A nanobody against the sulfur transfer protein DsrC

The target is DsrC from Lauvirus lau218: MGLDRTGNGYLIDPTIWSEEVMHEMAKEDELKLTDSMVTQITKAREYFEENSSVPPIRTFAKYVGIDKGKLFKEWLTGPMKPITKYGGMPQPTGCV

The starting nanobody, numbered sequentially along its chain, is: EVQLVESGGGLVQAGGSLRLSCVASGITLRGDILAWYRQPPGNERDWVATIEGGDTYYADSVKGRFTVSRDNAKNTLYLQMNSLEPEDTATYYCWDNGARIWGQGTLVTVSS

Here is the predicted structure of the unmutated complex.
């Protein structure tokens, strides 16, 4: 029985989020989350809880102290999409 | 068979320009996220530039010198590289995030 996720892979009910759920989402998508990725996701959740918004990539890079080029290297895409998805945050409108 | 093929690499002197192309065969370039990465000799692959929809993003080391663009009619992703430096020497790879595939790479060598 899989998790209830939108067509874009976001949790339908974000209140069920946990690290176990995060890893299950990644496993369903055939992505192995590294320790660095888990830390980034956790930091994005902290930011979201404090600010009620997902940070843009340049702000997030400063927040976590990781150069944006290294984030793009690690995720192979604009990092805020997978970070918000696996972090159980709502799918942001117009977020990069 | 689906593949991405980069071309346009070669030997160029510092200060010169090159235009790299990445052509998809077997499918239309998928999704709205396409990117260039590069692997300098003896080093790991690094991010260069990404185009997502109408937005472009660049590594700080290439900003202002490189321009990523796409031509959907030609099924092609481009990288215009100006003011090349020896540190730009690398094999350049095209990445289609939607299809999750890499090209074979094209070597750019910048001599001083």
């Amino acid at each position: 029985m899989g998790l209830d996720r939108t067509g874009n892979g976001y949790l339908i009910d974000p209140t069920i989020w946990s690290e176990e759920v995060m890893h299950e989402m990644a496993k369903e998508d055939e992505l192995k989350l590294t320790d660095s990725m888990v830390t980034q996701i956790t930091k994005a959740r902290e930011y979201f809880e404090e600010n009620s918004s997902v940070p843009p990539i340049r702000t997030f890079a400063k927040y976590v102290g990781i150069d944006k080029g290294k984030l793009f290297k690690e995720w192979l895409t604009g990092p805020m999409k997978p970070i918000t998805k696996y972090g159980g945050m709502p799918q942001p409108t117009g977020c990069v | 068979e689906v593949q991405l093929v980069e071309s346009g690499g070669g030997l160029v002197q510092a200060g010169g320009s090159l235009r790299l192309s990445c052509v998809a065969s077997g499918i239309t370039l998928r999704g709205d996220i396409l990117a260039w990465y590069r692997q300098p000799p003896g080093n790991e692959r690094d991010w260069v530039a990404t185009i997502e929809g109408g937005d472009t993003y660049y590594a700080d080391s290439v900003k202002g010198r490189f321009t990523v663009s796409r031509d959907n009619a030609k099924n092609t992703l481009y990288l215009q590289m100006n003011s090349l430096e020896p540190e730009d020497t690398a094999t350049y790879y095209c990445w289609d995030n939607g299809a999750r595939i890499w090209g074979q790479g094209t070597l750019v060598t910048v001599s001083s």

All structures and outcomes here are computed predictions, and none has been tested by experiment.

How does Glu52Asp/Asn97Leu change the nanobody's affinity for the target? It is predicted to lower it sharply. Glu52, in CDR2, forms a salt bridge with the target's Lys81, while Asn97, in CDR3, grazes the target's Leu76 and Thr77. The candidate has no reliable docked position, so we cannot see whether the shorter acid or the hydrophobic leucine is responsible. The starting design remains our template, the best design so far.

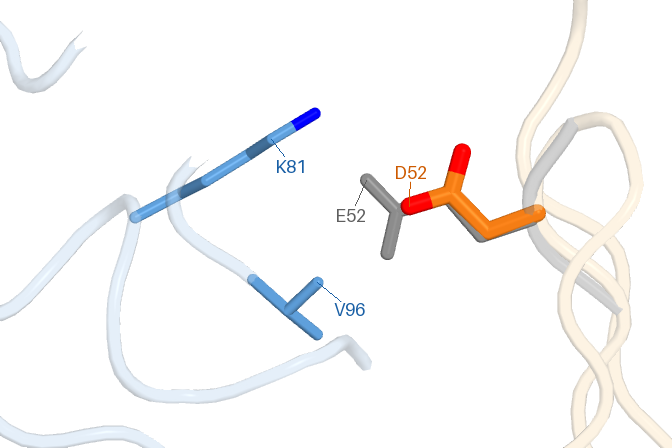
Glu52Asp is overlaid on the earlier pose near target Lys81 and Val96, with the old side chain gray, the new one orange and target residues blue. These views use one predicted model apiece and draw its polar contacts as dashes; the text goes by what most predictions agree on, which may be fewer bonds.

True or false: Tyr57Asp strengthens binding. True, according to the prediction. This CDR2 tyrosine rests against the target's Val96, whereas aspartate forms a salt bridge with the target's Lys68. The binder's Asp55 also comes to lie against target Cys95. Pairing with a positive charge seems worth more here than the ring's packing, and this candidate becomes the template.

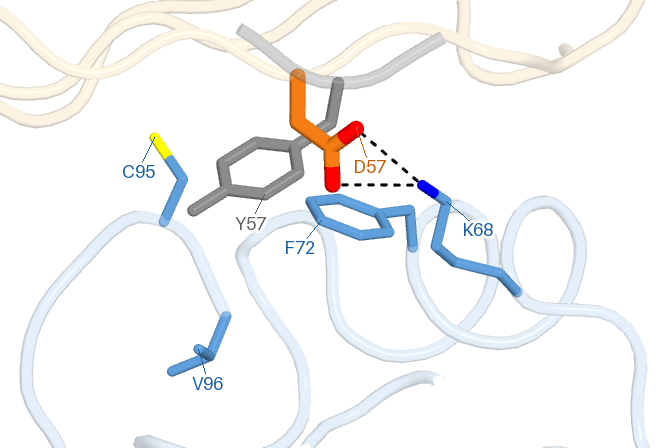
Tyr57Asp is shown with target Lys68, Phe72, Cys95 and Val96.

What is the net effect of Ile33Ala/Asn97Asp? A predicted gain. Position 33, in CDR1, only exchanges a glancing contact with target Thr77 for one with Lys81. Asp97, however, packs against Thr77 and hydrogen bonds to it, and the binder's Arg100 gains a hydrogen bond to the target's Leu76 backbone. A carboxylate is a good partner for a threonine hydroxyl, but the two substitutions share the credit. Both join the template.

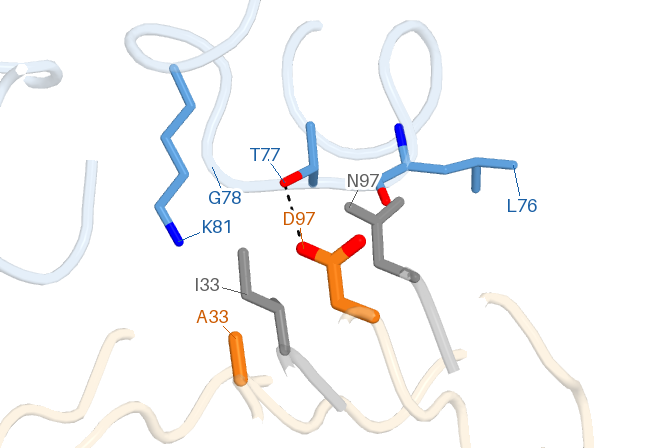
Asn97Asp and Ile33Ala are shown with target Leu76, Thr77, Gly78 and Lys81.

Is Asp97Ser/Arg100Tyr a gain, a loss or a wash? A large predicted loss. Serine gives up the hold on target Thr77 and merely brushes Leu76, while tyrosine loses arginine's backbone hydrogen bond and finds no lasting contact. CDR3 appears to have lost polar anchors with nothing to replace them, so the template stays.

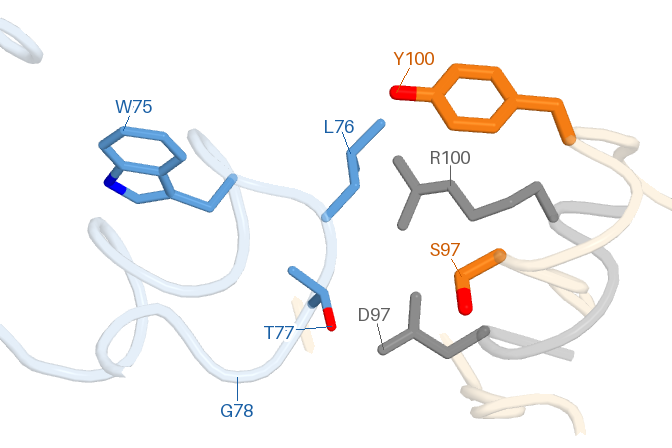
Arg100Tyr and Asp97Ser are shown with target Trp75, Leu76, Thr77 and Gly78.

Could you say whether Asp57Glu/Arg100Ile is favourable? It is predicted to be strongly unfavourable. The longer acid keeps the salt bridge to target Lys68 and also reaches target Arg58, and the binder's Asp60 pairs with Lys68 too. Ile100, though, has no stable contact and cannot donate arginine's hydrogen bond. The new salt bridges apparently do not make up for that change, and neither substitution is kept.

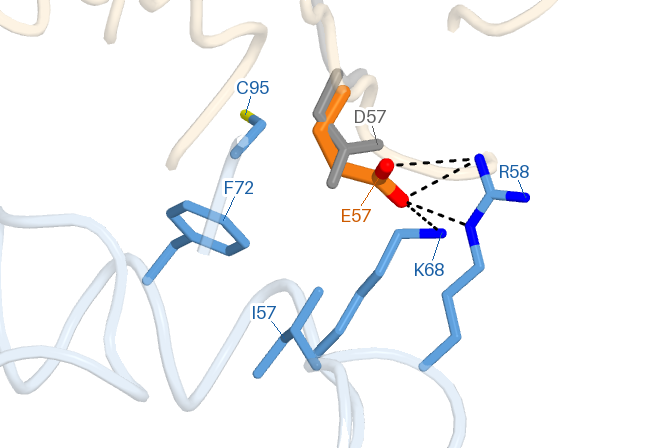
Asp57Glu is shown with target Ile57, Arg58, Lys68, Phe72 and Cys95.

How does Asp55Thr/Asp97Glu change affinity? The prediction leaves it about the same. Threonine lies against target Cys95 as aspartate did, and glutamate preserves the packing and hydrogen bond with target Thr77. The binder's Arg100 loses its backbone hydrogen bond, so that bond by itself may not be essential. The template is unchanged.

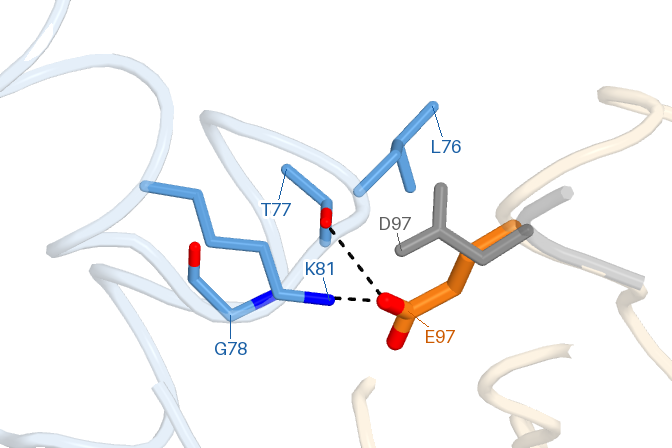
Asp97Glu is shown with target Leu76, Thr77, Gly78 and Lys81.

True or false: Asp57Tyr/Tyr58Glu strengthens binding. False; predicted binding gets weaker. The restored tyrosine returns to target Val96 and abandons the salt bridge with Lys68. Next door, Glu58 makes a backbone hydrogen bond to that lysine, which Tyr58 only skims in this template, and the binder's Asp60 pairs with it. These acids seem unable to stand in for one at 57, so we keep the template.

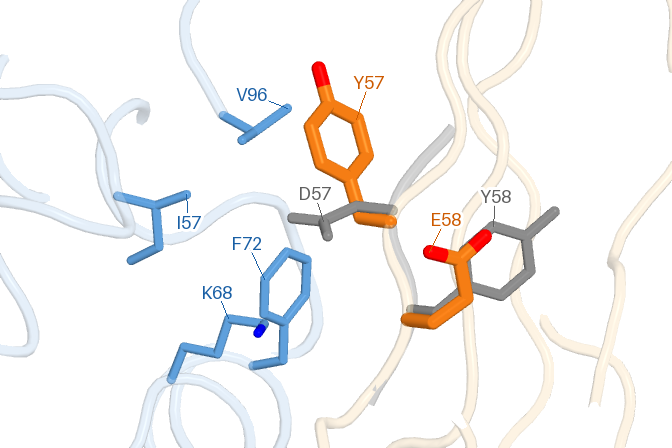
Asp57Tyr and Tyr58Glu are shown with target Ile57, Lys68, Phe72 and Val96.

What is the net effect of Asp55Ala/Asp57Glu? Essentially none is predicted. Alanine maintains the contact with target Cys95, while Glu57 forms salt bridges with target Arg58 and Lys68 and leans on Phe72. Since glutamate is tolerated here, suspicion for the earlier Asp57Glu/Arg100Ile loss falls on the isoleucine. The extra bridge brings no evident benefit, and the template stands.

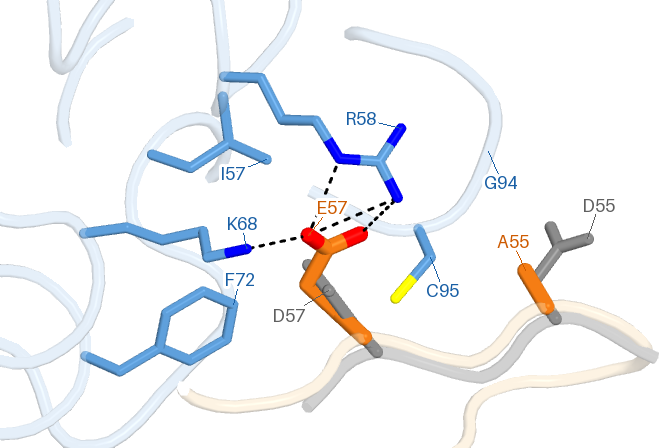
Asp57Glu and Asp55Ala are shown with target Ile57, Arg58, Lys68, Phe72, Gly94 and Cys95.

Gain, loss or wash for Thr50Phe/Glu52Gly/Asp57Val? A heavy predicted loss, with no dependable binding pose. In the template, Thr50 of CDR2 lightly touches target Phe72 and Cys95, while Glu52 and Asp57 pair with target Lys81 and Lys68. Removing both acids is a plausible cause, but the phenylalanine cannot be judged separately. Nothing is carried forward.

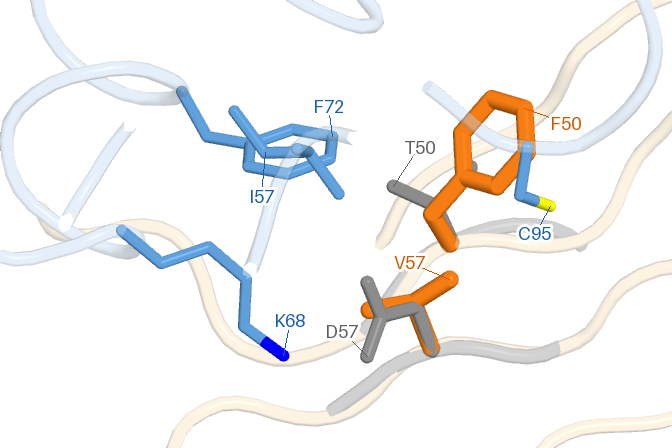
Asp57Val and Thr50Phe are overlaid on the earlier pose near target Ile57, Lys68, Phe72 and Cys95.

Would you call Thr50Trp favourable? No, the prediction is unfavourable. The large indole packs against target Phe72, Thr77 and Gly78, where threonine made little contact. But the binder's Asp55 leaves target Cys95, and the binder's Trp95 loses its hydrogen bond to the Leu76 backbone. In this setting the ring may disturb more than it adds, and the template stays.

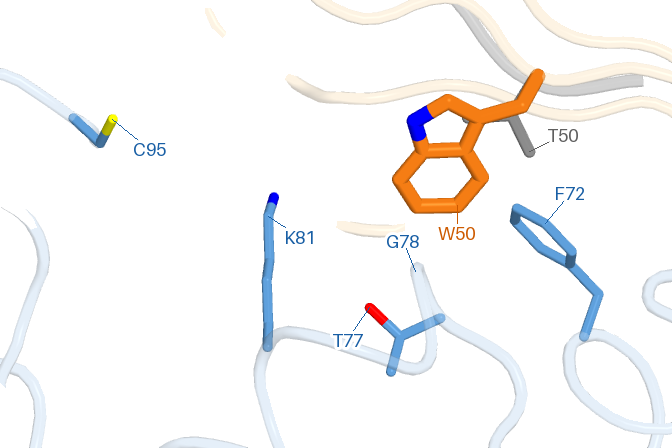
Thr50Trp is shown with target Phe72, Thr77, Gly78, Lys81 and Cys95.

How does Thr50Trp/Asp55Ile/Gly98Thr change affinity? It is predicted to raise it. Trp50 now reaches target Val96 as well as Phe72, Thr77 and Gly78, and Ile55 settles on target Gly94 in place of Cys95. Position 98, in CDR3, has no persistent contact before or after, and the binder's Trp95 again loses its hydrogen bond. Because tryptophan alone scores as a predicted loss, it needs one or both companions; perhaps a hydrophobic residue at 55 helps it fit against the target's tail. All three enter the template.

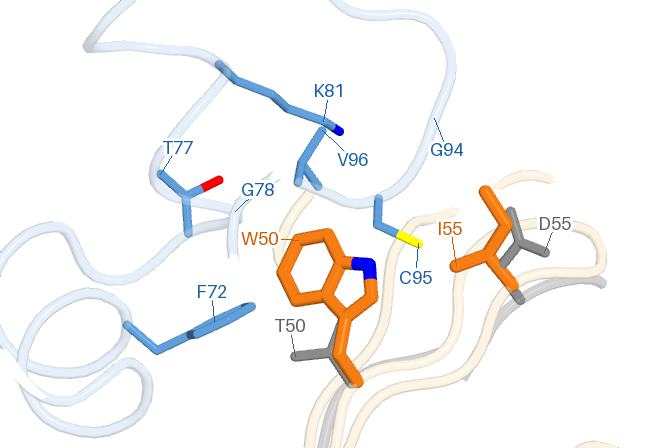
Thr50Trp and Asp55Ile are shown with target Phe72, Thr77, Gly78, Lys81, Gly94, Cys95 and Val96.

True or false: Asp97Tyr strengthens binding. False; the modelled binding weakens. Tyrosine lies across target Leu76 and Thr77 but loses aspartate's hydrogen bond to Thr77. The binder's Trp95 regains its bond to the Leu76 backbone as Arg100 loses its own. This site seems to prefer an acid's polar contact to aromatic packing, and Asp97 stays.

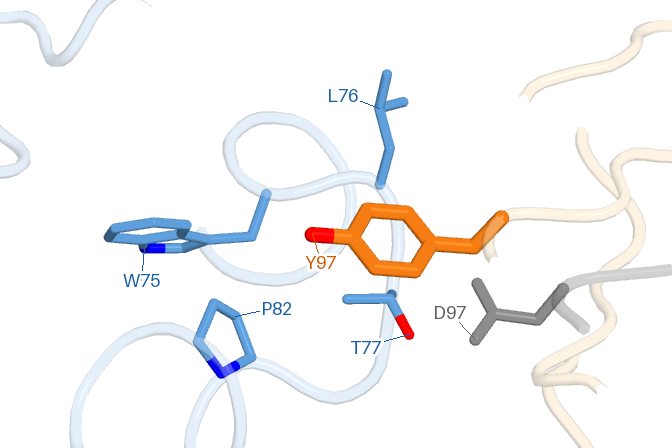
Asp97Tyr is shown with target Trp75, Leu76, Thr77 and Pro82.

What is the net effect of Trp50Val? A large predicted loss. Valine still meets target Phe72, Thr77 and Val96 but no longer reaches Gly78, and the binder's Tyr58, Asp97 and Arg100 all lose hydrogen bonds to the target. In this template the indole's bulk appears to seat the surrounding loops, so we retain it.

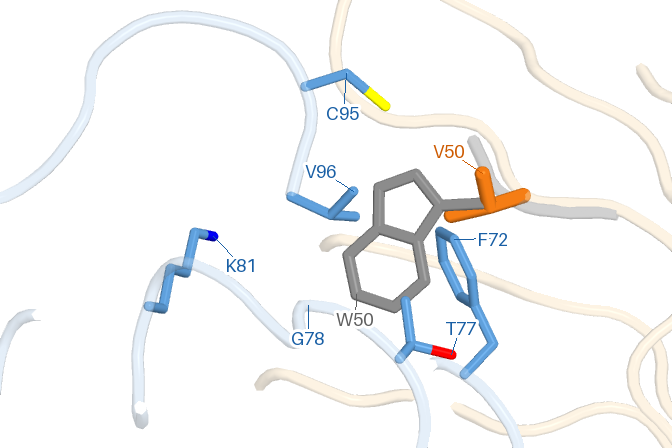
Trp50Val is shown with target Phe72, Thr77, Gly78, Lys81, Cys95 and Val96.

Is Tyr58Leu/Asp97Pro a gain, a loss or a wash? A steep predicted loss. Leu58 loses the backbone hydrogen bond that Tyr58 now makes to target Lys68, and proline has no side-chain group to bond with target Thr77. The binder's Ile55 and Arg100 also lose their contacts. Proline may distort CDR3 too, but we cannot divide the blame, and the template holds.

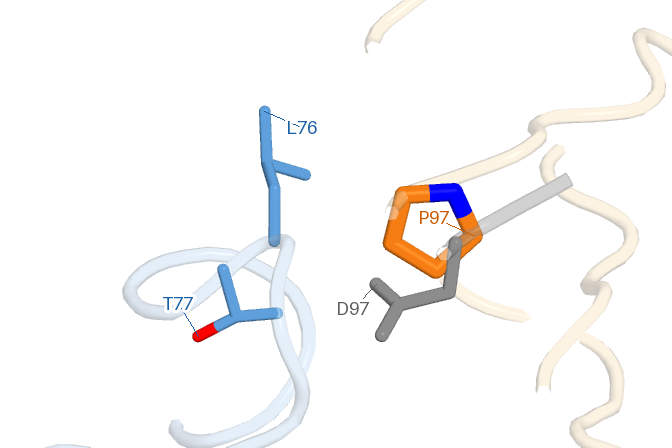
Asp97Pro is shown with target Leu76 and Thr77.

Is Trp95Asn a favourable change? No, it is predicted to be very unfavourable. This CDR3 tryptophan packs against the target's Leu76, which the small, polar asparagine scarcely reaches. The binder's Trp50, Ile55 and Tyr58 lose contacts as well, and a new salt bridge from Asp97 to target Lys81 does not rescue the candidate. The leucine seems to need broad hydrophobic cover, so Trp95 remains.

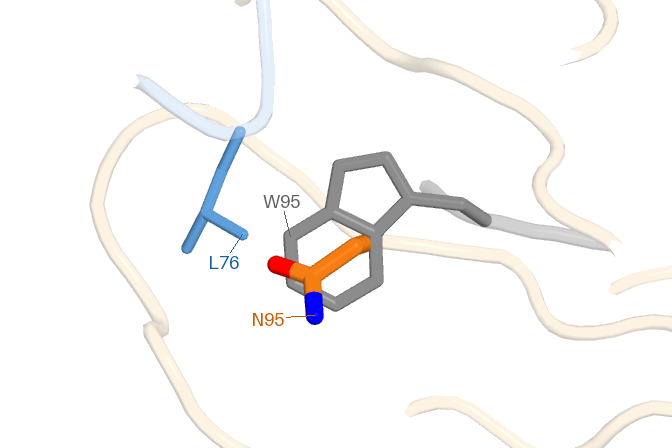
Trp95Asn is shown with target Leu76.

How does Trp50Thr/Glu52Asp change affinity? It is predicted to fall a long way. Threonine retains only a faint touch on target Phe72, and the binder's Tyr58 and Arg100 lose their hydrogen bonds. Asp52 still pairs with target Lys81, which makes the missing indole the likelier cause, in keeping with the valine result. The template is unchanged.

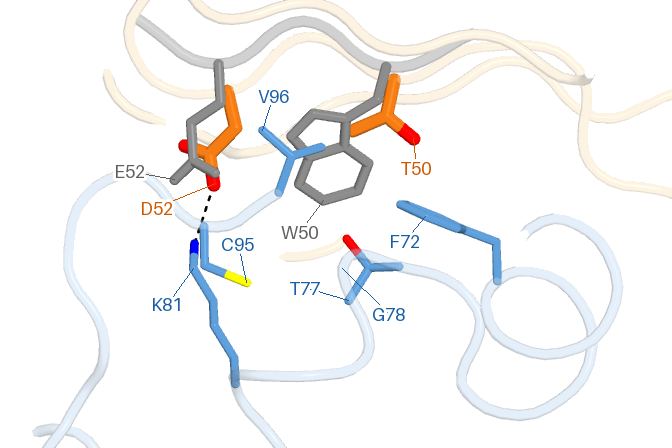
Trp50Thr and Glu52Asp are shown with target Phe72, Thr77, Gly78, Lys81, Cys95 and Val96.

True or false: Ala33Gly/Asp57Ile/Asp97Arg strengthens binding. False; predicted binding is much weaker. Glycine drops alanine's slight contact with target Lys81. Ile57 packs against target Lys68, Phe72 and Val96 but cannot form a salt bridge, and Arg97 touches target Thr77 without the hydrogen bond. Losing two acids and adding a positive charge probably suits this lysine-rich surface poorly, and none of these substitutions is kept.

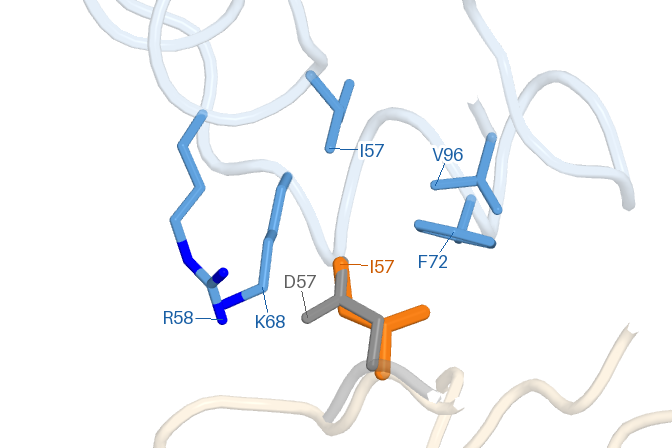
Asp57Ile is shown with target Ile57, Arg58, Lys68, Phe72 and Val96.

What is the net effect of Ala33Leu/Glu52Arg/Tyr58Trp? A large predicted loss. Leu33 reaches target Val96, but Arg52 gives up the salt bridge with target Lys81 and only grazes Gly94 and Val96. Trp58 loses the backbone bond to target Lys68, and the binder's Trp50 slips off Thr77 and Gly78. Charge reversal and crowding could each contribute, so the template stays as it is.

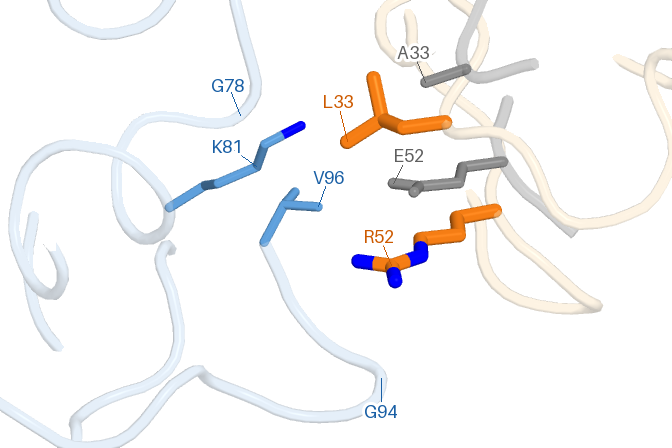
Glu52Arg and Ala33Leu are shown with target Gly78, Lys81, Gly94 and Val96.

Gain, loss or wash for Ile55Met? A wash, in the prediction. Methionine keeps isoleucine's contact with target Gly94 and extends to Cys95. Either hydrophobic side chain seems to serve against the target's tail, and Ile55 is retained.

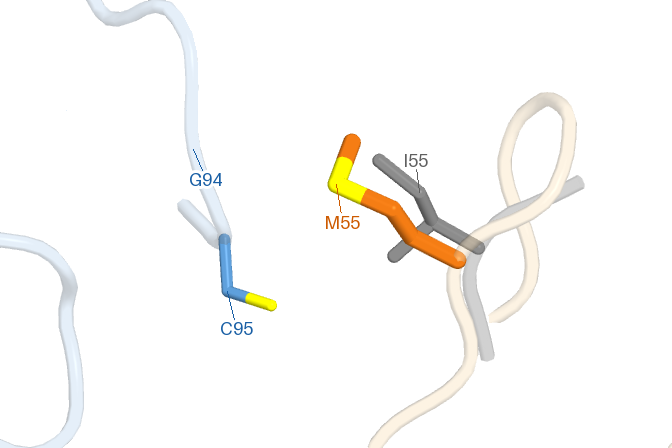
Ile55Met is shown with target Gly94 and Cys95.

The best design overall carries Ile33Ala/Thr50Trp/Asp55Ile/Tyr57Asp/Asn97Asp/Gly98Thr. It has a confidently modelled interface and is predicted to bind far better than the starting nanobody.

Its sequence is: EVQLVESGGGLVQAGGSLRLSCVASGITLRGDALAWYRQPPGNERDWVAWIEGGITDYADSVKGRFTVSRDNAKNTLYLQMNSLEPEDTATYYCWDDTARIWGQGTLVTVSS

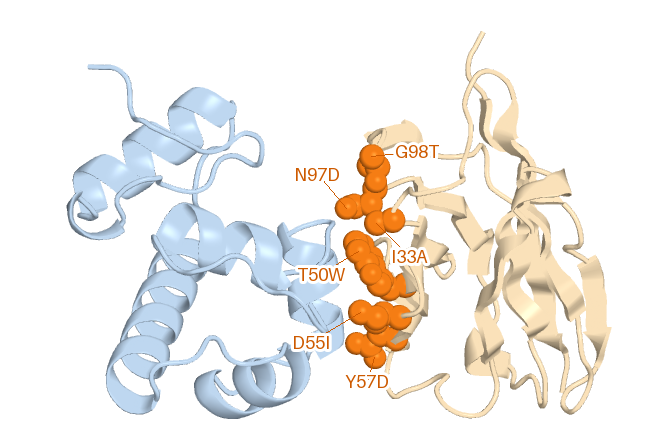
The final complex is shown with the target pale blue, the binder pale orange and the side chains that differ from the start as orange spheres.

So what does this target want from a binder? The predictions favour aromatic packing surrounded by acids. The binder's Trp95, with framework Tyr37 and Trp102, covers target Leu76, while Trp47 and Trp50 meet target Phe72. Trp50 pays off only in company, here that of Ile55 and Thr98, and methionine does about as well at 55.

Around that core, the predictions favour an acid at binder position 57 for target Lys68 and another at 97 for target Thr77, along with Glu52 for target Lys81. Framework Glu44 and Asp46 pair with target Lys73, although they, like the framework aromatics, are never varied. Tyr58 and Arg100 look worth keeping, though neither is changed alone. The predictions argue against shrinking the tryptophans at 50 and 95 once this core is in place, against trading the acids for hydrophobic or positive side chains, and against assuming that an added contact means a better design.